The target is a C-type lectin domain-containing protein from Boreoeutheria.

Target sequence: MVAEVDSRGSHQHHSSSREHSHEAICFVCNTCPEKWINFQRKCYYFGKGTKQWVHARYACEDMEGQLVSIHSLEEQDFLTKHASHTGSWIGLRNLDLKGEFVWVDGSHVDYSNWAPGEPTSRSQGEDCVMMRGSGHWNDAFCDRELGAWVCDRLATCTPPASEGSAESVGPDSRRGPDGRLPAPSAPLHS

Starting nanobody, numbered sequentially along the chain: QVQLQESGGGLVQSGGSLRLSCAASRNISDFSIMGWYRQAPGNQRELVASIYDDGYIQYVDSVKGRFTISRDIAENTVYLQMNSLNPEDTAVYYCKGVLSLRYGAVSYWGKGTQVTVSS

Modelled complex:
């Protein structure tokens, strides 16, 4: 936030303040690509298709997201309502340092929803984390195949006061140099 | 800002070979995914090959056995060796690199290099 530090009190121009009010438009950060679902300032992709944890991670990254990180009860409730009842990979994993679970996006681990008795830190090789249909988490072998996985990414911001109001469709920026849409629901690379 | 620069495209007769190179402005070991895509006129851009940071490699079926993706960290370059070329391989070939960042990933694309296979 750039504080407009014009405490000089020079009363330069009321037009100055008007220009700043135009520049200080409130952005709305809830726009998501097709097939992604918005919640708060993030977009979520509920992937289907059998994958080991690392392949789910790559699928998310190929769509410019990451395996989901979860930071509040409200976010968890949203995920529980939308996620597969058969279990989904999420972005928490144990580091090679043993016993320290971290989000793959590097965000702080400030919320947890472990099922009772989880994680089973004494179990060998269960270094990856899945979310059950109930929303509770358990650790699992990273080479286990699950039929679902969840990605997130930041939502795109748009000005709330728009002159054209229609973002008319077809934003060039999301197509890269080739004009290709983001990966479809089935990742091309797995 | 990351820059990817393709080279090695050109005109080649059917049955011939080409080797594409993609030079990166940052250490290619930083990318979780590097890959080659191609786009023929009137078509969508399609995956050709990817190499992942764990060494896993993926090819589209139409190029398996003919194309080989590799990387050379010391040269900071990703390669696509294309053998047994046929006219259906004619396209602009693009290099893609994916960086994992906080709260997502970012894709970077080269400007492309034309490959034309004459019959």
């Amino acid at each position: 936030m750039v504080a407009e530090v014009d405490s000089r009190g020079s009363h330069q121009h009321h037009s100055s303040s008007r220009e700043h009010s135009h520049e200080a438009i409130c952005f709305v950060c809830n726009t998501c690509p097709e097939k992604w679902i918005n919640f708060q300032r993030k977009c979520y992709y509920f992937g289907k298709g059998t994958k080991q944890w690392v392949h789910a991670r790559y699928a998310c990254e190929d769509m410019e997201g990451q395996l989901v990180s979860i930071h509040s009860l409200e976010e968890q409730d949203f995920l529980t309502k939308h996620a597969s009842h058969t279990g989904s990979w999420i972005g928490l994993r144990n580091l090679d340092l043993k016993g320290e679970f971290v989000w793959v996006d590097g965000s702080h681990v400030d919320y947890s929803n472990w099922a009772p008795g989880e994680p089973t830190s004494r179990s060998q090789g269960e270094d990856c984390v899945m979310m059950r249909g109930s929303g509770h988490w358990n650790d699992a072998f990273c080479d286990r195949e699950l039929g679902a996985w969840v990605c997130d990414r930041l939502a795109t911001c748009t000005p709330p006061a728009s002159e054209g109001s229609a973002e008319s469709v077809g934003p060039d920026s999301r197509r890269g140099p080739d004009g290709r849409l983001p990966a479809p629901s089935a990742p091309l690379h797995s | 800002q990351v820059q990817l620069q393709e080279s090695g495209g050109g005109l080649v007769q059917s049955g011939g070979s080409l080797r594409l190179s993609c030079a990166a402005s940052r250490n290619i070991s930083d990318f979780s995914i590097m890959g080659w895509y191609r786009q023929a006129p009137g078509n969508q851009r399609e995956l050709v090959a990817s190499i992942y940071d764990d060494g896993y490699i993926q090819y589209v079926d139409s190029v398996k056995g003919r194309f080989t993706i590799s990387r050379d960290i010391a040269e900071n370059t990703v390669y696509l060796q294309m053998n047994s070329l046929n006219p259906e391989d004619t396209a602009v070939y693009y290099c893609k690199g994916v960086l994992s960042l906080r709260y997502g990933a970012v894709s970077y694309w080269g400007k492309g290099t034309q490959v034309t296979v004459s019959s």

All structures and binding outcomes here are predictions from modeled target–binder complexes, not measurements.

Q: The binder's Tyr52, in CDR2, rests against target Tyr58. What does the mutation Y52T do?

A: Predicted affinity decreases, and the starting design remains the current lead. The variant cannot be placed reliably on the target. Threonine is probably too small to replace the contact between two aromatic rings.

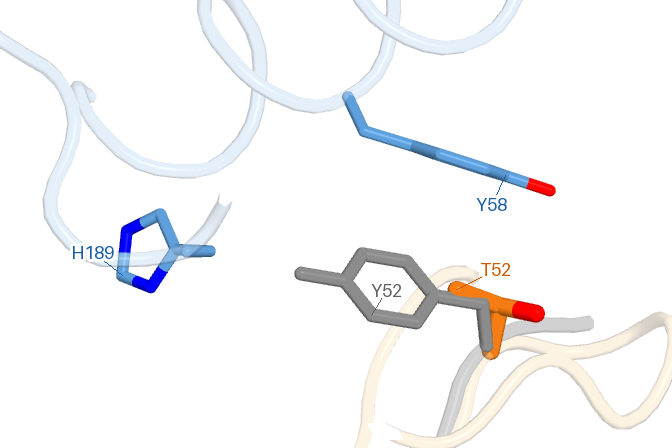
Y52T is overlaid on the earlier pose, with the old side chain in gray, the new one in orange, and target Tyr58 and His189 in blue. Here and below, any dashes link polar atoms that lie close in one sampled model; the text counts only contacts that most of the models share.

Q: In CDR3, binder Leu101 hydrogen-bonds through its backbone to target Gln66. How does L101T fare?

A: It is computed to be unfavorable and yields no dependable binding geometry. Threonine could make the same backbone bond, so that contact does not explain the result.

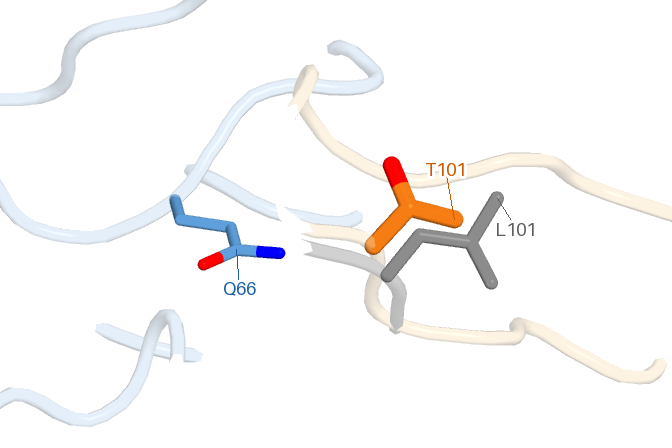
L101T is shown beside target Gln66.

Q: Binder Tyr103, also in CDR3, lies against target Ser107. What follows from Y103T?

A: Predicted affinity decreases, so tyrosine stays. The modeled complex is too uncertain to give new contacts, but a short, polar side chain may cover too little of this surface.

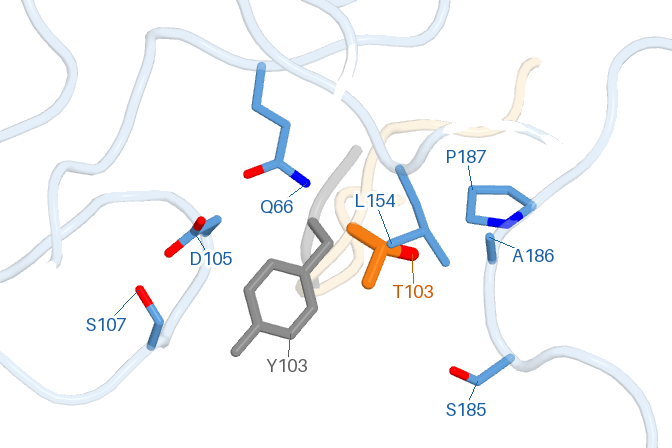
Y103T appears with target residues including Gln66, Asp105, Ser107 and Leu154.

Q: The binder's Ile33 in CDR1 touches target Asp62, while its own Ser107 in CDR3 hydrogen-bonds to target Glu64 through backbone and side chain. What happens with I33M plus S107G?

A: The pair is computed to be unfavorable, and no trustworthy pose emerges. Glycine removes a hydroxyl and adds flexibility, a plausible cost, though methionine could also be responsible.

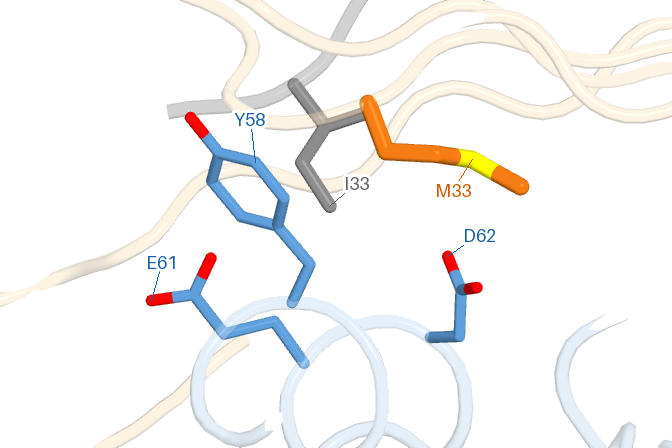
I33M is drawn with target Tyr58, Glu61 and Asp62.

Q: Binder Ser32 in CDR1 and Ser100 in CDR3 both hydrogen-bond to target Glu61. What is the effect of S32T with S100I?

A: Predicted affinity decreases, and the binder's placement is uncertain. Threonine retains a hydroxyl, whereas isoleucine offers the carboxylate no side-chain donor. That casts suspicion on S100I, but neither mutation is tested alone.

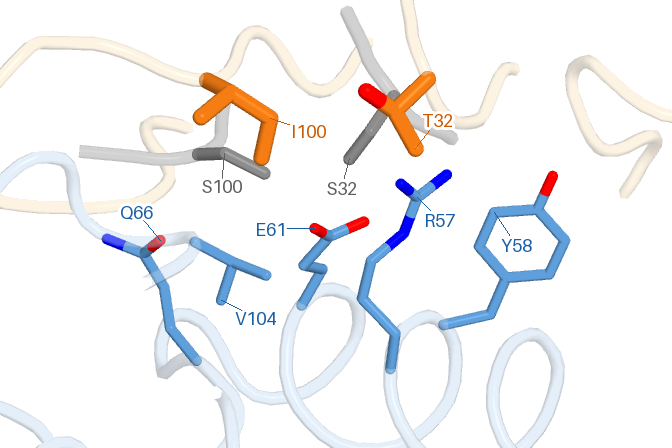
S32T and S100I are shown with target Arg57, Tyr58, Glu61, Gln66 and Val104.

Q: Y52L replaces the binder ring that meets target Tyr58, and S107D replaces the binder serine bonded to target Glu64. How do they perform together?

A: Predicted affinity decreases sharply, leaving the starting design as the current lead. With no reliable structure, the reasons are inferred: aspartate may repel target Glu64, and leucine lacks a flat aromatic face. Their shares of the loss are unknown.

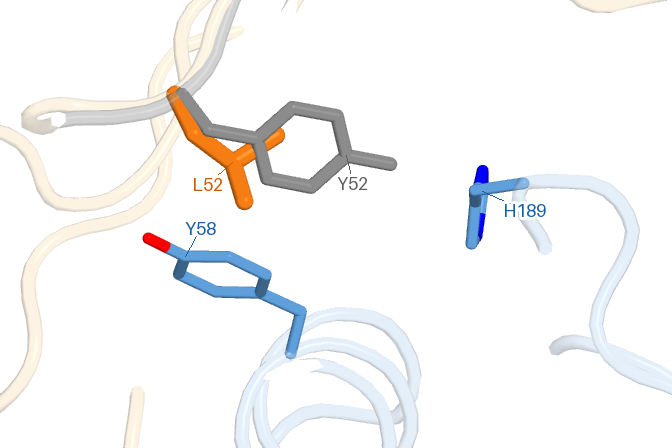
Y52L is superimposed on the earlier pose near target Tyr58 and His189.

Q: At the base of CDR3, binder Lys96 forms a salt bridge with target Asp62. What comes of K96R?

A: The mutation is computed to be favorable, and this variant becomes the current lead. Arg96 keeps the salt bridge and adds a hydrogen bond to the backbone of target Asp62 as the pose shifts. Its broad guanidinium group likely helps by reaching both parts of that residue.

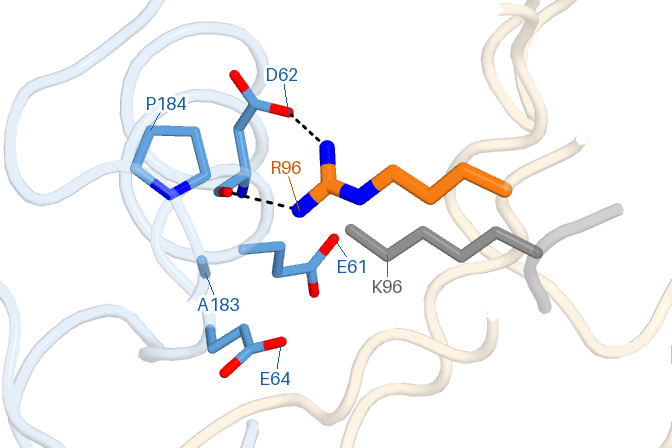
K96R is pictured with target residues including Glu61, Asp62 and Glu64.

Q: Binder Tyr103 now touches target Lys42, His71, Arg153 and Leu154, with a hydrogen bond to His71 and a backbone-to-backbone bond to Leu154. What does Y103W do?

A: Predicted affinity is about the same, and the mutation is not kept. The binder shifts, Trp103 rests only on target Leu154, and binder Gly104 loses its backbone bond to target Gln66. Tyrosine's particular contacts therefore seem dispensable.

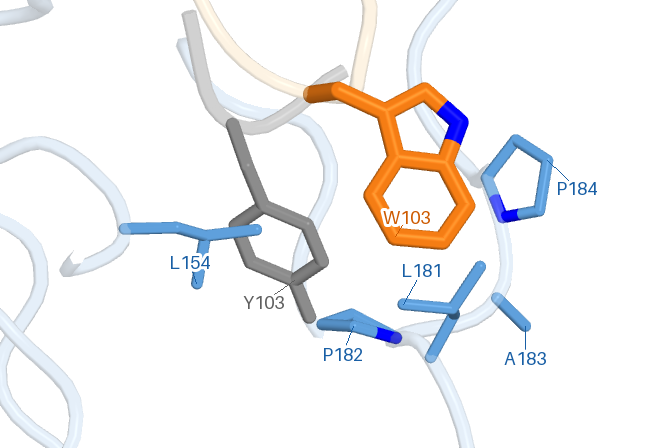
Y103W is shown near target Leu154 and Leu181 through Pro184, with the old binder overlaid on the new pose.

Q: Binder Arg96 pairs with target Asp62, and the backbone of binder Leu101 bonds to target Gln66. How does R96Y with L101R fare?

A: This variant is computed to be strongly unfavorable and has no dependable pose. Tyrosine cannot form the salt bridge, a likely cost, though the new charge at binder position 101 may contribute.

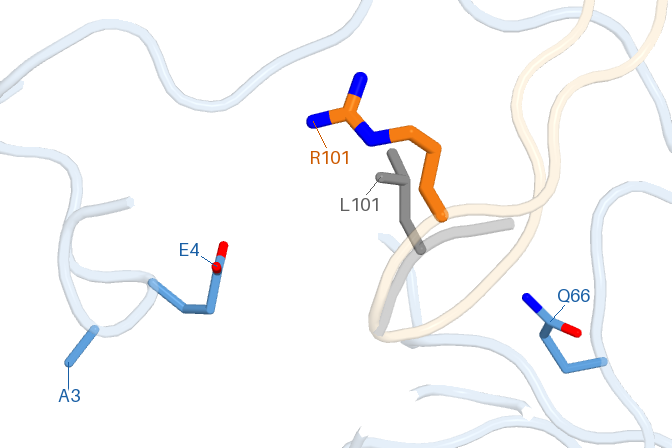
L101R appears with target Ala3, Glu4 and Gln66.

Q: Binder Ala105, in CDR3, touches target Glu61 and Glu64 and shares a backbone hydrogen bond with the latter. What if A105T accompanies Y103F, which removes the hydroxyl from the tyrosine contacting target His71?

A: Little changes in predicted affinity, so the current lead stands. In a shifted pose, Phe103 only grazes the target and binder Gly104 loses its bond to target Gln66. Thr105 touches target Glu61, Glu64 and Gly65, hydrogen-bonding to the Gly65 backbone. Gains and losses may cancel.

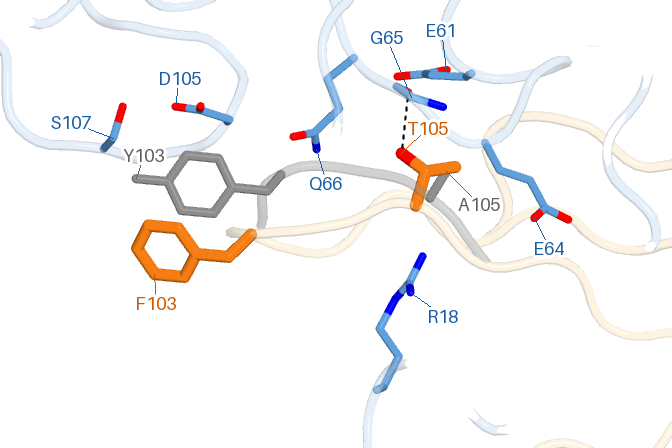
Y103F and A105T are shown near target Glu61, Glu64, Gly65, Gln66, Asp105 and Ser107, with the old binder overlaid on the new pose.

Q: Binder Asp54, in CDR2, lies against target Tyr58 and makes two hydrogen bonds to it. What results from D54T plus R96K, which restores lysine opposite target Asp62?

A: Predicted affinity decreases, so neither mutation is kept. Thr54 retains both hydrogen bonds but loses the packing, while Lys96 keeps only the salt bridge. The pose also shifts, rearranging CDR3 contacts. Either mutation could account for the decline.

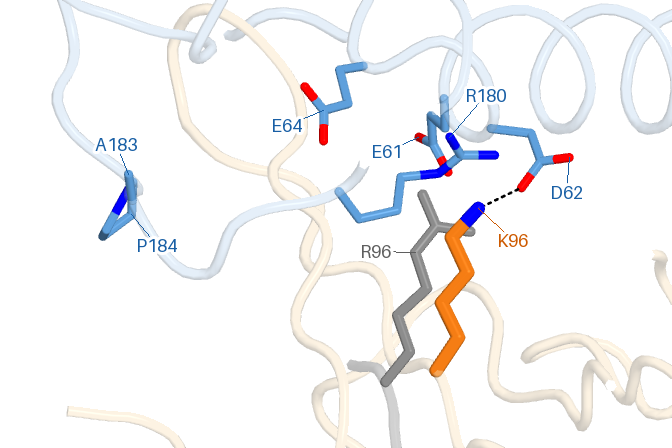
R96K is drawn with target residues including Glu61, Asp62 and Glu64.

Q: In CDR3, binder Gly104 bonds through its backbone to target Gln66. What is the effect of G104R?

A: Predicted affinity increases greatly, making this variant the current lead. Arg104 keeps the same backbone bond. As the pose shifts, binder Arg102 gains contact with target Gly106, binder Tyr103 leaves target Leu154, and binder Ala105 loses its backbone bond to target Glu64. These contacts do not readily explain so large a gain. Replacing glycine may stiffen the loop, and positive charge may suit the acidic surface nearby.

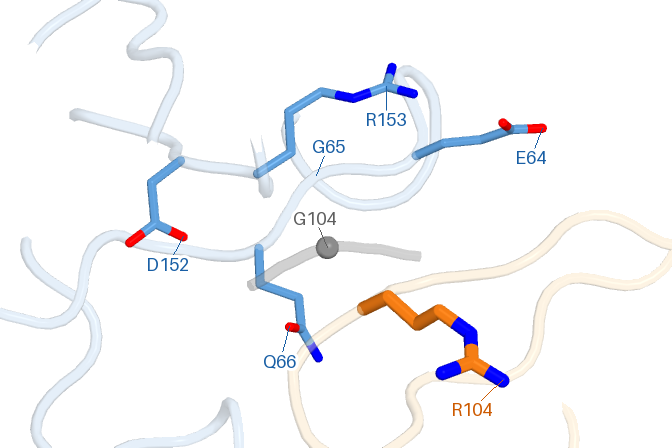
G104R is pictured with target Glu64, Gly65, Gln66, Asp152 and Arg153.

Q: Binder Tyr103 now rests on target Ser107 and shares a backbone-to-backbone hydrogen bond with target Asp105. What does Y103F alone do?

A: Predicted affinity holds roughly steady, and tyrosine stays. Phenylalanine preserves both contacts, suggesting that the hydroxyl contributes little.

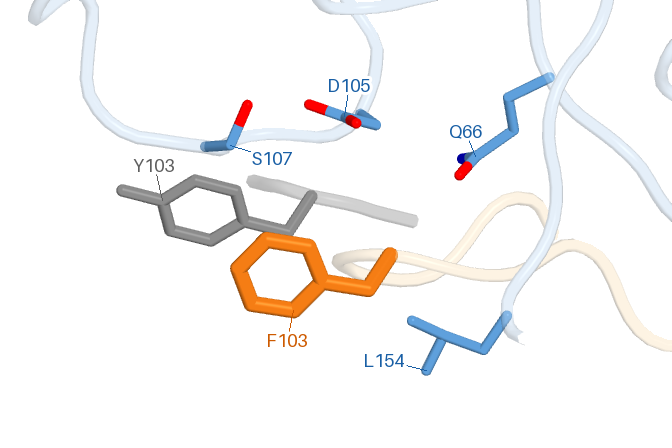
Y103F appears with target Gln66, Asp105, Ser107 and Leu154.

Q: Binder Ile33 touches target Glu61 and Asp62, while binder Tyr103 meets target Asp105 and Ser107. What follows from I33F with Y103L?

A: The pair is computed to be about neutral and is not carried forward. Both new residues keep those contacts despite a shifted pose. Position 103 may need hydrophobic bulk more than a ring, although the two mutations could offset each other.

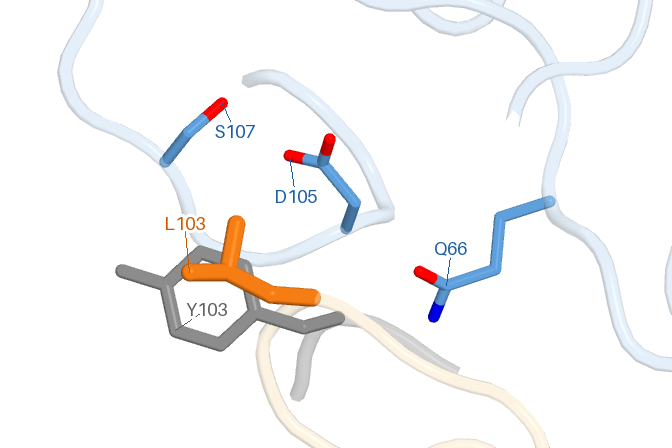
Y103L is shown beside target Gln66, Asp105 and Ser107.

Q: In CDR2, binder Tyr52 and Asp53 both lie against target Tyr58. Asp53 also hydrogen-bonds to it and forms a salt bridge with target Arg57. How do Y52F and D53E perform together?

A: Predicted affinity increases, and the variant becomes the current lead. Phe52 keeps the ring contact, while Glu53 retains the salt bridge and packing but loses the hydrogen bond. No new contact explains the gain. A less polar ring or a longer reach toward target Arg57 might help, but neither mutation is isolated.

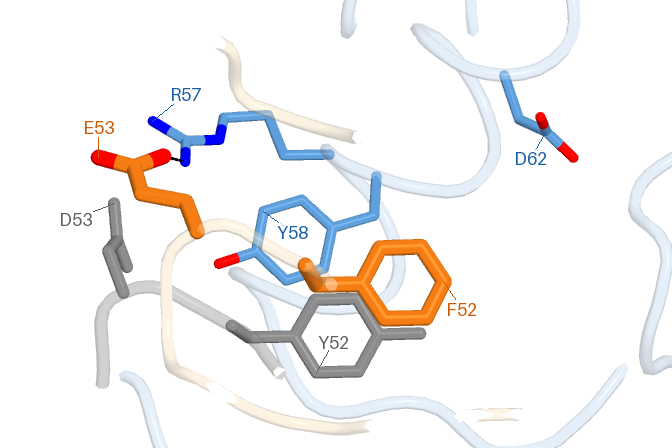
Y52F and D53E are drawn with target Arg57, Tyr58 and Asp62.

The best design overall carries Y52F, D53E, K96R and G104R, and its predicted affinity is far higher than that of the starting nanobody.

Final sequence: QVQLQESGGGLVQSGGSLRLSCAASRNISDFSIMGWYRQAPGNQRELVASIFEDGYIQYVDSVKGRFTISRDIAENTVYLQMNSLNPEDTAVYYCRGVLSLRYRAVSYWGKGTQVTVSS

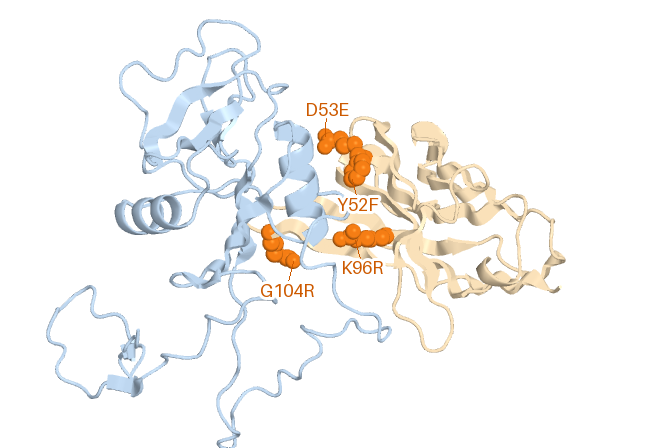
The final complex shows the target in pale blue and the binder in pale orange, with side chains that differ from the start as orange spheres.

The predictions favor a binder that meets the target's acidic Glu61, Asp62 and Glu64 with positive charge and hydrogen-bond donors: arginine at binder position 96 and serines at 32, 100 and 107. Arginine at binder position 104 gives the largest computed gain, for uncertain reasons, and the binder backbone at 101 and 104 holds target Gln66. Target Tyr58 and Arg57 are best matched by an aromatic ring at binder position 52 and an acidic side chain at 53. Binder position 103 tolerates several bulky side chains.

The predictions disfavor threonine at binder positions 52, 101 and 103. Less certainly, because the evidence comes from paired mutations, they also argue against removing the charge at 96, replacing the hydroxyl at 100 with a nonpolar group, or placing glycine or aspartate at 107.